A tryptophan on a helix marks one side of this site on a CpXC domain-containing protein from Chloroflexota. Beyond it, strands and loops present backbone groups, a histidine and several arginines. The binder is an antibody Fv. All structures and outcomes here are computed rather than measured, with each change in binding reflecting how a predictive model rates the variant's interface.

Target: MIRVTCFRCRRRFELDPVWVGVELQRQRSRGKSPRHFQAHCPACRAINKISVDEMRKDLEAVSEAIAAALAQQEGAEPAPDSPQPSTAS

Starting design: VH: EVQLLESGGGVVQPGGSLRLSCAASGFTIYYASMNWVRQAPGRGLEWVSAILAGVINPYYADSVKGRFTISRDNSKNTLYLQMNSLRAEDTAVYYCAKEDSTIINGSLILYMKYWGQGTLVTVSS VL: DIVMTQSPLSLPVTPGEPASISCRSSQSLVDRYGYTQLDWYLQKPGQSPQLLIYLASKRASGVPDRFSGSGSGTDFTLKISRVEAEDVGVYYCMQDLQAPLTFGQGTRLEIK

A model of the two together, with the target as the first chain:
């Protein structure tokens, strides 16, 4: 699990590293290469920007699950509304 | 086209339980940030609970914390609200709402764009 | 909790005339990135809420340009430049700065 301490309310929450990994790969397939992943704190809704490089170990630990989830999506229509990292423009 | 259809409302005695369902179509619920919002008869809107895409931890209004559980079943593309220890003040129409997102100046902005038609929960003795 | 206060609570309007609804928050709604986390909803009779405005001033898709939102900090206004019969209902402001998300008490717009 990717642990985040909210910068505003200081509450701790967890990101699903498989979900994050799938979303980062989907953004790369659309030509995006974000340096930060954006997540809203569930308690105070503040936008937290988490370095992708700092998540690297957590993402590597679930790399097979990410690959499996991506393979399952080849037959599914993706939803357009997931949280997306910022783009440079 | 995004559509949300709530069900599972009904009449229940205080202390009882109900499970509300929100069937989603036109999007995959796994990728969505979802909310429950309620409206007591003749009253305003009250946020109840949320589950944000990619975040493991759901969040609840203090008035329902410990009694209500938000969850989703990705295989059925359905959001749930399990309501336990129901009280008279929980009487309301319950709406599920889907966040839409956009990026403005590099920040991910969420807003509740899509709402279901609601399901009525009546808690009375 | 952030308290949202609307005025007026009832707003009778003649079709074709402008309308203005005020909303105040108990604290600033500006986040650390400078965005104002205030949304406006319309609930038409017998219907679920529909989003009109997000970030205080941005119209949701499909919302006519006669609707406009303004304000920053703690004071916000929704304006309808020319009221139409389909605009009747209850208007809510909502803060999206922090949970619990909180709504104003509503402004009922009616055709007189």
């Amino acid at each position: 699990m990717i642990r985040v301490t909210c910068f505003r309310c200081r509450r701790r929450f967890e990101l699903d590293p498989v979900w994050v990994g799938v979303e980062l790969q989907r953004q790369r397939s659309r030509g995006k290469s974000p340096r930060h992943f954006q997540a809203h704190c569930p308690a105070c809704r503040a936008i937290n920007k988490i370095s992708v490089d700092e998540m690297r170990k957590d993402l590597e630990a679930v790399s097979e699950a990410i690959a499996a989830a991506l393979a399952q999506q080849e037959g599914a229509e993706p939803a357009p509304d997931s949280p997306q990292p910022s783009t440079a423009s | 086209e995004v559509q949300l259809l709530e069900s599972g409302g009904g009449v229940v005695q205080p202390g009882g339980s109900l499970r509300l369902s929100c069937a989603a179509s036109g999007f995959t619920i796994y990728y969505a940030s979802m909310n429950w919002v309620r409206q007591a008869p003749g009253r305003g809107l009250e946020w109840v609970s949320a589950i944000l895409a990619g975040v493991i931890n759901p969040y609840y209004a203090d008035s329902v914390k410990g009694r209500f559980t938000i969850s989703r079943d990705n295989s059925k593309n359905t959001l749930y609200l399990q309501m336990n220890s129901l009280r008279a003040e929980d009487t309301a129409v319950y709406y599920c709402a889907k966040e839409d997102s956009t990026i403005i100046n590099g920040s991910l902005i969420l807003y509740m764009k899509y709402w279901g038609q609601g399901t009525l929960v009546t808690v009375s003795s | 909790d952030i308290v949202m206060t609307q005025s007026p609570l009832s707003l009778p309007v003649t079709p074709g005339e402008p309308a203005s609804i005020s909303c105040r928050s108990s604290q600033s709604l500006v986040d650390r990135y400078g965005y104002t986390q205030l949304d406006w909803y319309l609930q038409k009779p017998g219907q679920s809420p529909q989003l009109l405005i997000y970030l205080a001033s941005k119209r949701a898709s499909g919302v006519p340009d006669r609707f406009s939102g303004s304000g920053s900090g703690t004071d916000f206004t929704l304006k309808i430049s020319r009221v139409e019969a389909e605009d009747v209902g209850v208007y809510y402001c909502m803060q999206d700065l922090q949970a619990p998300l909180t709504f104003g008490q509503g402004t009922r717009l009616e055709i007189k």

The prefixes H: and L: mark the binder's heavy and light chains, each numbered sequentially; target residues have no prefix. At the start, CDR-H1 lies against Trp19, CDR-H2 pairs with the backbone of Glu14 and Asp16, and CDR-H3 hydrogen-bonds to Gln38 and His40. Both chains form salt bridges with Arg45. Substitutions carry forward only when a round yields a new running best.

Round 1 changes H:leucine 52 to valine and H:leucine 108 to isoleucine, and predicted affinity falls. In CDR-H2, the shorter valine keeps Pro42 but loses His40, a plausible cost. In CDR-H3, H:Ile108 retains its backbone hydrogen bonds and trades Pro83 for Gln84.

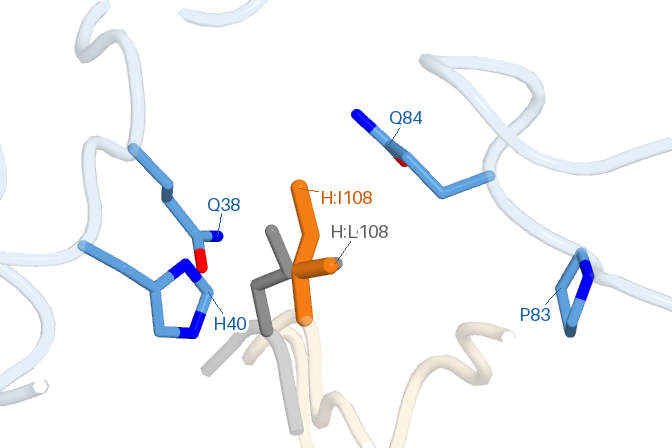
H:leucine 108 to isoleucine beside Gln38, His40, Pro83 and Gln84, with the old side chain gray, the new orange and target residues blue. The close-ups each come from a single predicted structure, whose polar contacts are dashed; only those that persist from model to model count as bonds in the text.

Round 2 combines H:glycine 54 to isoleucine, H:isoleucine 56 to arginine, H:lysine 98 to serine and H:leucine 108 to phenylalanine, and is predicted to diminish binding greatly. The variant cannot be placed reliably. Previously, H:Gly54 and H:Ile56 paired with the target backbone and H:Lys98 bridged to Asp81, so several contacts are at risk together.

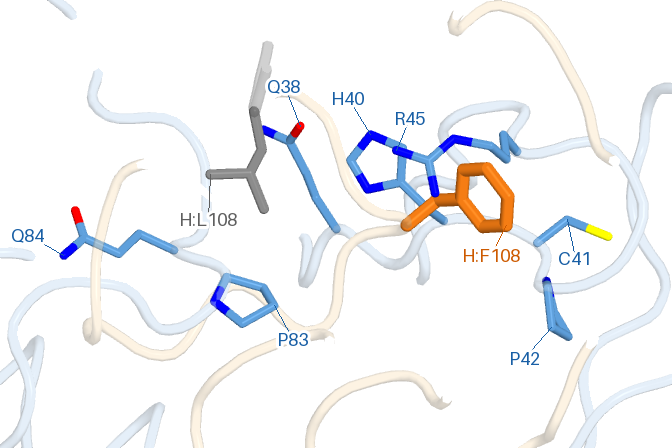
H:leucine 108 to phenylalanine, overlaid on the earlier pose near Gln38, His40 and Arg45.

Round 3, with H:tyrosine 30 to tryptophan, H:tyrosine 31 to glutamate and H:isoleucine 103 to aspartate, comes out about level in the prediction. The larger ring adds Val18 and Val22 to its Trp19 contact, while H:Glu31 exchanges Trp19 and Gln73 for a salt bridge with Arg26. CDR-H3 loses packing against Pro83 and Gln84. Gains and losses may cancel.

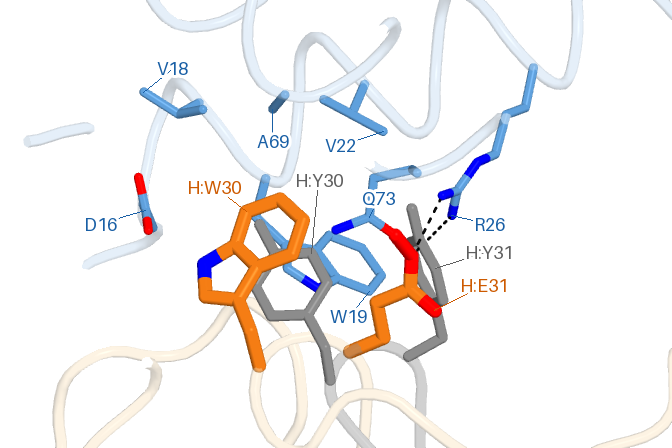
H:tyrosine 30 to tryptophan and H:tyrosine 31 to glutamate among Trp19, Val22, Arg26 and Gln73.

Round 4 brings H:leucine 110 to tyrosine, L:leucine 97 to glutamate, L:glutamine 98 to leucine and L:alanine 99 to methionine, a set computed to be strongly unfavorable. The original residues meet His40, Arg8, Cys44 and Ala43, respectively. Without a trustworthy pose, the cause remains open.

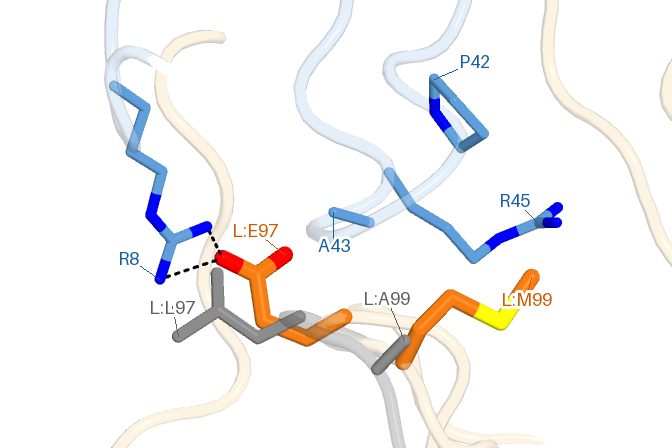
L:alanine 99 to methionine and L:leucine 97 to glutamate with Arg8, Pro42, Ala43 and Arg45.

In round 5, H:serine 33 to proline, H:alanine 53 to serine, H:tyrosine 59 to histidine and L:leucine 101 to asparagine make predicted affinity fall sharply. H:His59 still covers Pro42 and Ala43 but lacks the tyrosine's hydrogen bond to Arg11, and polar L:Asn101 largely gives up the packing against Arg45. These losses may outweigh the proline's closer contact with Asp81; H:Ser53 stays on Trp19.

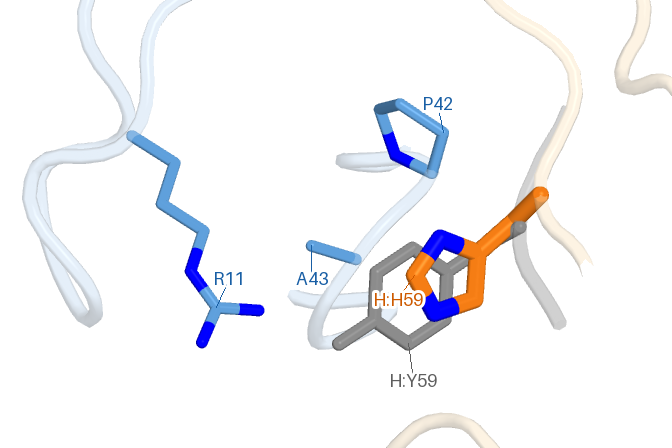
H:tyrosine 59 to histidine beside Arg11, Pro42 and Ala43.

Round 6 pairs H:leucine 108 to isoleucine with L:aspartate 31 to asparagine and is predicted to boost binding, becoming the running best. H:Ile108 holds Gln38 and His40 but leaves Pro83, and H:Ile103 leaves Gln84. Neither L:Asp31 nor L:Asn31 touches the target steadily, so the contacts do not explain the gain. Since round 1 shares the isoleucine, H:Val52 now looks the likelier liability there.

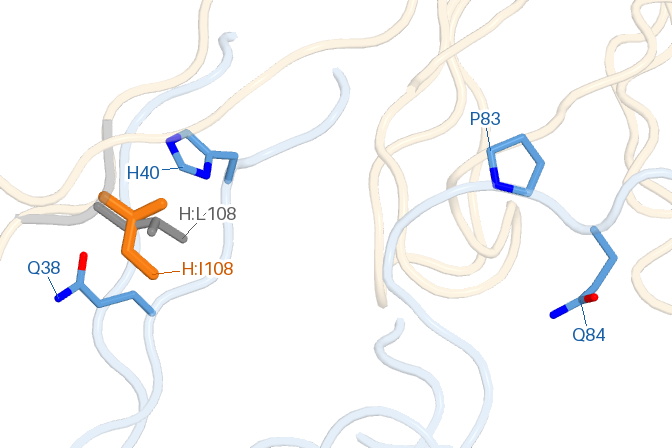
H:leucine 108 to isoleucine with Gln38, His40, Pro83 and Gln84.

Round 7 returns H:isoleucine 108 to leucine and changes L:alanine 99 to proline, coming out behind in the prediction. The leucine regains Pro83 but stops packing against Gln38. In CDR-L3, proline adds Ala43 and Cys44, yet neighboring L:Leu101 loses Arg45, perhaps because the rigid ring reshapes the loop.

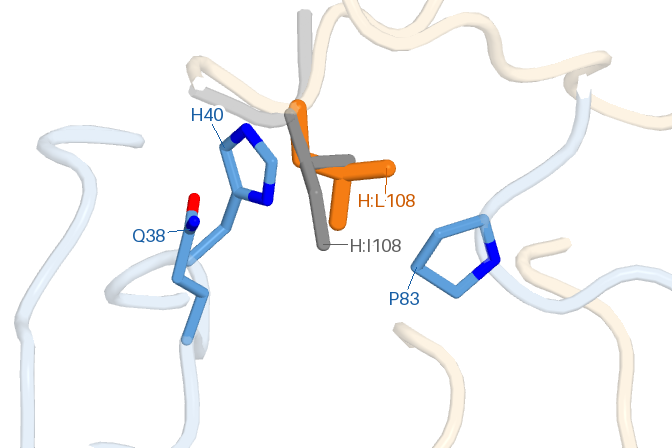
H:isoleucine 108 to leucine near Gln38, His40 and Pro83.

Round 8 introduces H:glycine 54 to arginine, H:serine 107 to asparagine, L:tyrosine 33 to phenylalanine and L:alanine 99 to leucine, and predicted affinity falls steeply. No dependable arrangement emerges. Arginine may fit poorly where glycine bonds to the Asp16 backbone, but the light-chain packing against Arg45, Ile47 and Lys49 could also suffer.

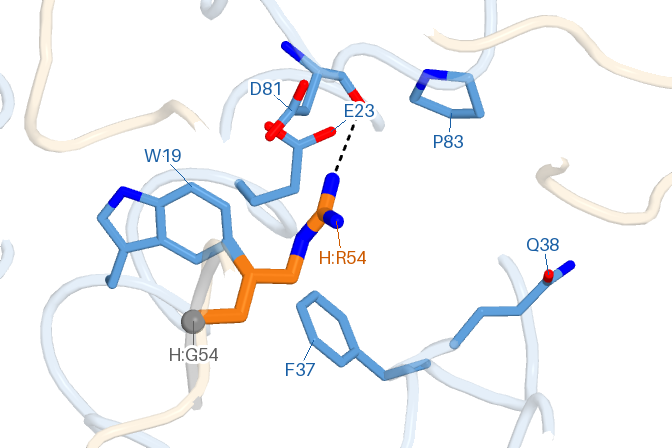
H:glycine 54 to arginine with Trp19, Glu23, Phe37 and Gln38.

Round 9 makes H:tyrosine 31 to aspartate, H:glycine 54 to proline, H:isoleucine 108 to serine and L:leucine 101 to isoleucine substitutions, and lands far behind in the prediction. Its pose is uncertain. Proline has no amide hydrogen and could disrupt the Asp16 pairing, while the small polar replacements offer less surface to Trp19 and His40.

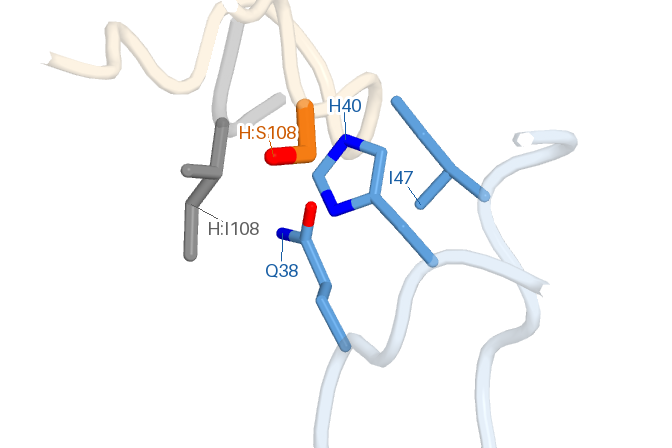
H:isoleucine 108 to serine, overlaid on the earlier pose near Gln38, His40 and Ile47.

Round 10, H:tyrosine 30 to glutamine with H:tyrosine 59 to lysine, is computed to be highly unfavorable. H:Tyr30 rests on Trp19 and hydrogen-bonds to it and to Asp16, whereas glutamine makes no lasting contact. H:Lys59 loses Pro42 and replaces the hydrogen bond to Arg11 with a nearby like charge. Both substitutions probably contribute.

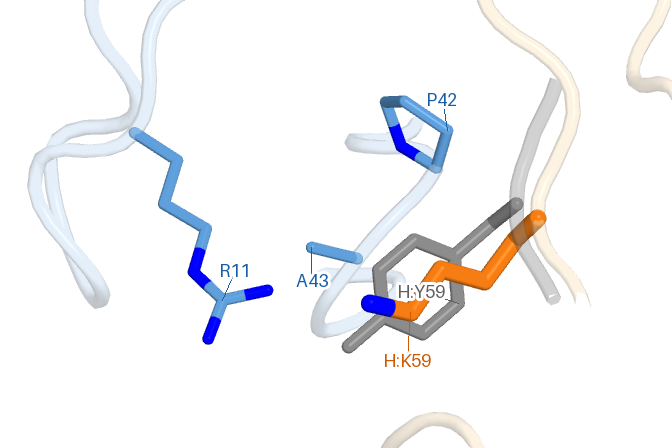
H:tyrosine 59 to lysine beside Arg11, Pro42 and Ala43.

Round 11 takes H:tyrosine 30 to phenylalanine and H:isoleucine 108 to valine, and is predicted to diminish binding. Phenylalanine stays against Trp19 but loses the hydrogen bonds, suggesting a role for the hydroxyl. Valine keeps its backbone bonds but, one carbon smaller, no longer packs against Gln38. Either loss could account for the decline.

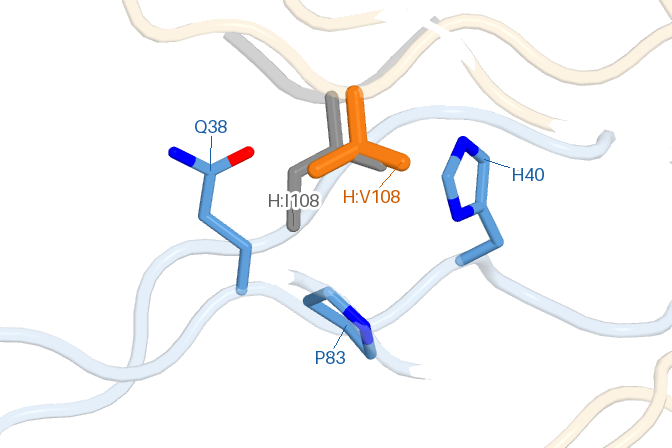
H:isoleucine 108 to valine with Gln38, His40 and Pro83.

With H:isoleucine 103 to threonine, H:serine 107 to leucine and L:arginine 32 to tyrosine in round 12, predicted affinity rises, and all three carry forward. In CDR-L1, tyrosine settles against Phe7, which arginine only grazes. This aromatic contact is a plausible source of the gain, since both new CDR-H3 residues remain peripheral, but it is not tested alone. H:Tyr59 meanwhile loses its bond to Arg11, which therefore seems dispensable.

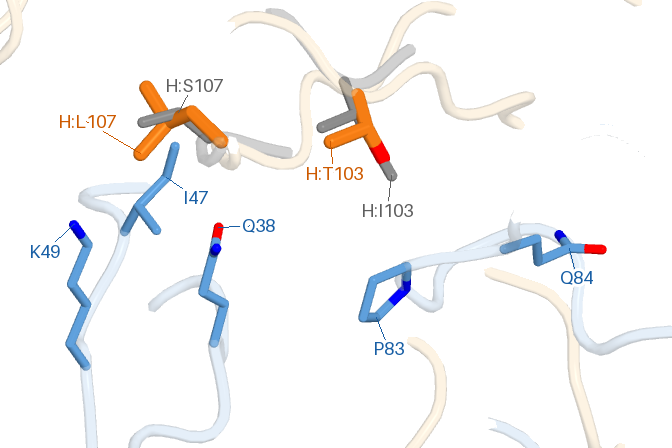
H:serine 107 to leucine and H:isoleucine 103 to threonine near Gln38, Ile47, Lys49 and Pro83.

Round 13 changes H:methionine 112 to isoleucine, L:tyrosine 32 to aspartate, L:glutamine 37 to leucine and L:aspartate 96 to glycine, and comes out ahead in the prediction as the new running best. L:Asp32 keeps the Phe7 contact and adds a salt bridge to Arg8, suggesting that an acid suits this basic loop. The other three positions have little or no target contact before or after, but the pose shifts, so they may act indirectly.

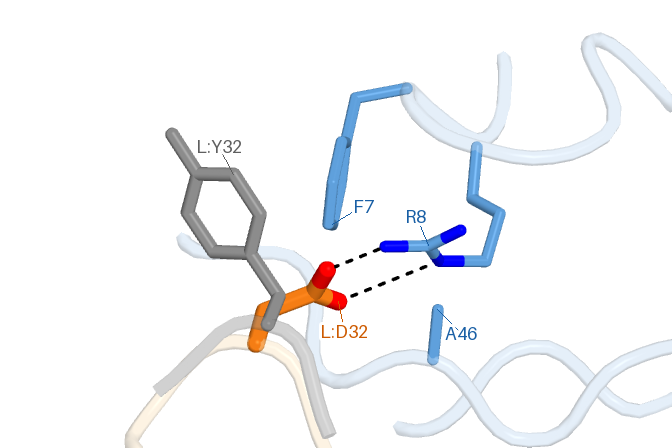
L:tyrosine 32 to aspartate beside Phe7, Arg8 and Ala46.

Round 14 couples H:isoleucine 108 to leucine with L:glycine 96 to asparagine, leaving predicted affinity about unchanged. The leucine packs against His40 instead of Gln38, the asparagine gains a hydrogen bond to Arg45, and H:Ile56 loses Leu15, apparently an even exchange.

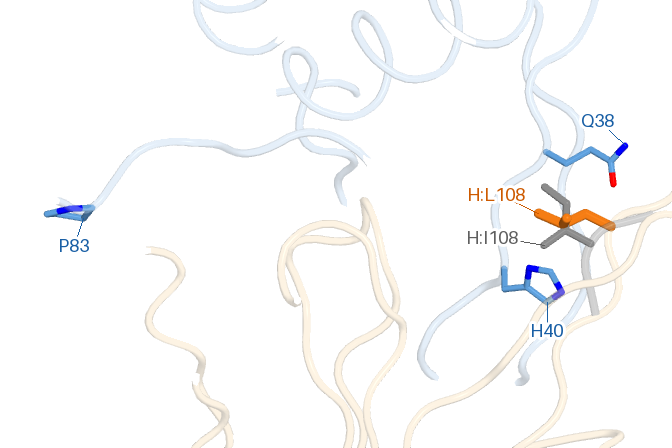
H:isoleucine 108 to leucine with Gln38, His40 and Pro83.

In round 15, H:serine 33 to arginine, H:threonine 102 to arginine and H:isoleucine 109 to tyrosine are computed to be markedly unfavorable. Old and new side chains at most brush the target, and contacts with Pro42, Phe13 and Arg45 even appear elsewhere. The contacts leave this drop unexplained.

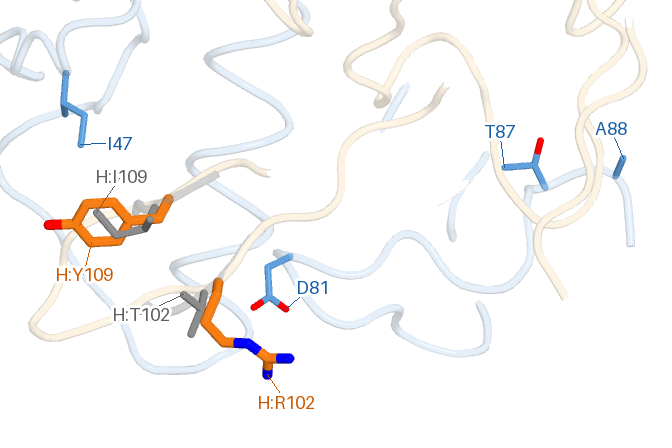
H:threonine 102 to arginine and H:isoleucine 109 to tyrosine near Ile47, Asp81 and Thr87.

Round 16 changes L:tyrosine 54 to lysine and L:leucine 97 to tyrosine, and is computed to be roughly neutral. The framework position L:54 has no steady contact either way. L:Tyr97 leans on Arg8 where leucine skims Cys44 and Arg45, without evident benefit.

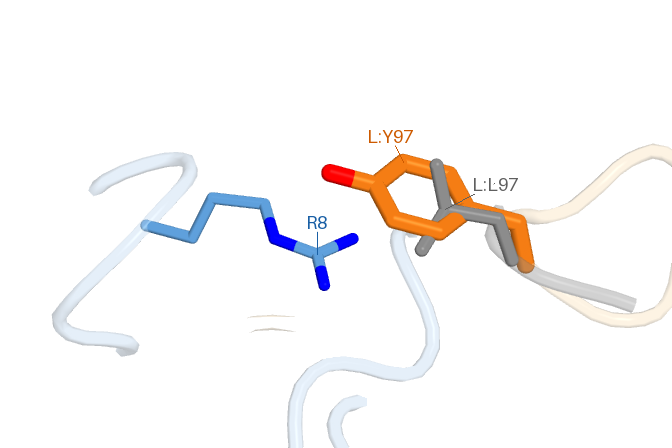
L:leucine 97 to tyrosine beside Arg8.

The best design overall comes from round 13 and accumulates the substitutions of rounds 6, 12 and 13. It stands far ahead of the start in the prediction, with a confidently modelled interface.

Final design: VH: EVQLLESGGGVVQPGGSLRLSCAASGFTIYYASMNWVRQAPGRGLEWVSAILAGVINPYYADSVKGRFTISRDNSKNTLYLQMNSLRAEDTAVYYCAKEDSTTINGLIILYIKYWGQGTLVTVSS VL: DIVMTQSPLSLPVTPGEPASISCRSSQSLVNDYGYTLLDWYLQKPGQSPQLLIYLASKRASGVPDRFSGSGSGTDFTLKISRVEAEDVGVYYCMQGLQAPLTFGQGTRLEIK

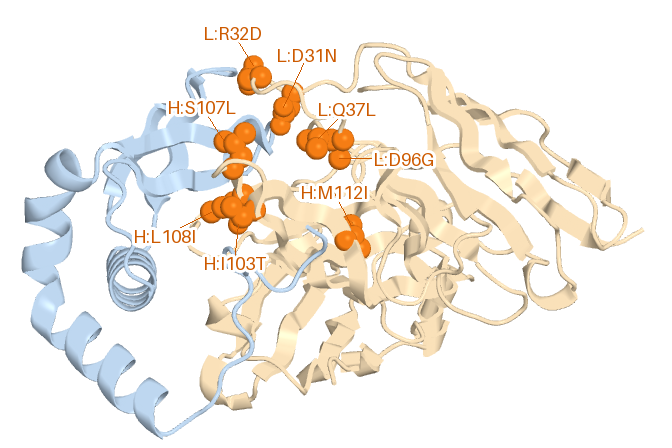
The final complex, with the target pale blue, the binder pale orange and side chains that differ from the start as orange spheres.

For this target, the predictions favor aromatic side chains against the Trp19 helix, particularly H:Tyr30, which both packs and hydrogen-bonds, supported by H:Tyr31. They favor H:Gly54 and H:Ile56 pairing with the backbone of Asp16 and Glu14, and H:Tyr59 covering Pro42 and Ala43. Around Gln38 and His40, the preference is for large aliphatic residues: H:Leu52, H:Leu110, and isoleucine or leucine at H:108 with its backbone bonds intact. Acids complement the arginines, H:Glu99 at Arg45 and L:Asp32 at Arg8 beside Phe7, while L:Leu101 packs against Arg45 and L:Tyr33 against Ile47 and Lys49.

The predictions argue against replacing H:Gly54 or H:Tyr59, shortening the side chains at H:52 and H:108, removing the ring or polar group at H:30, and adding positive charges to the heavy-chain loops. Each caution is an inference from substitutions made in combination.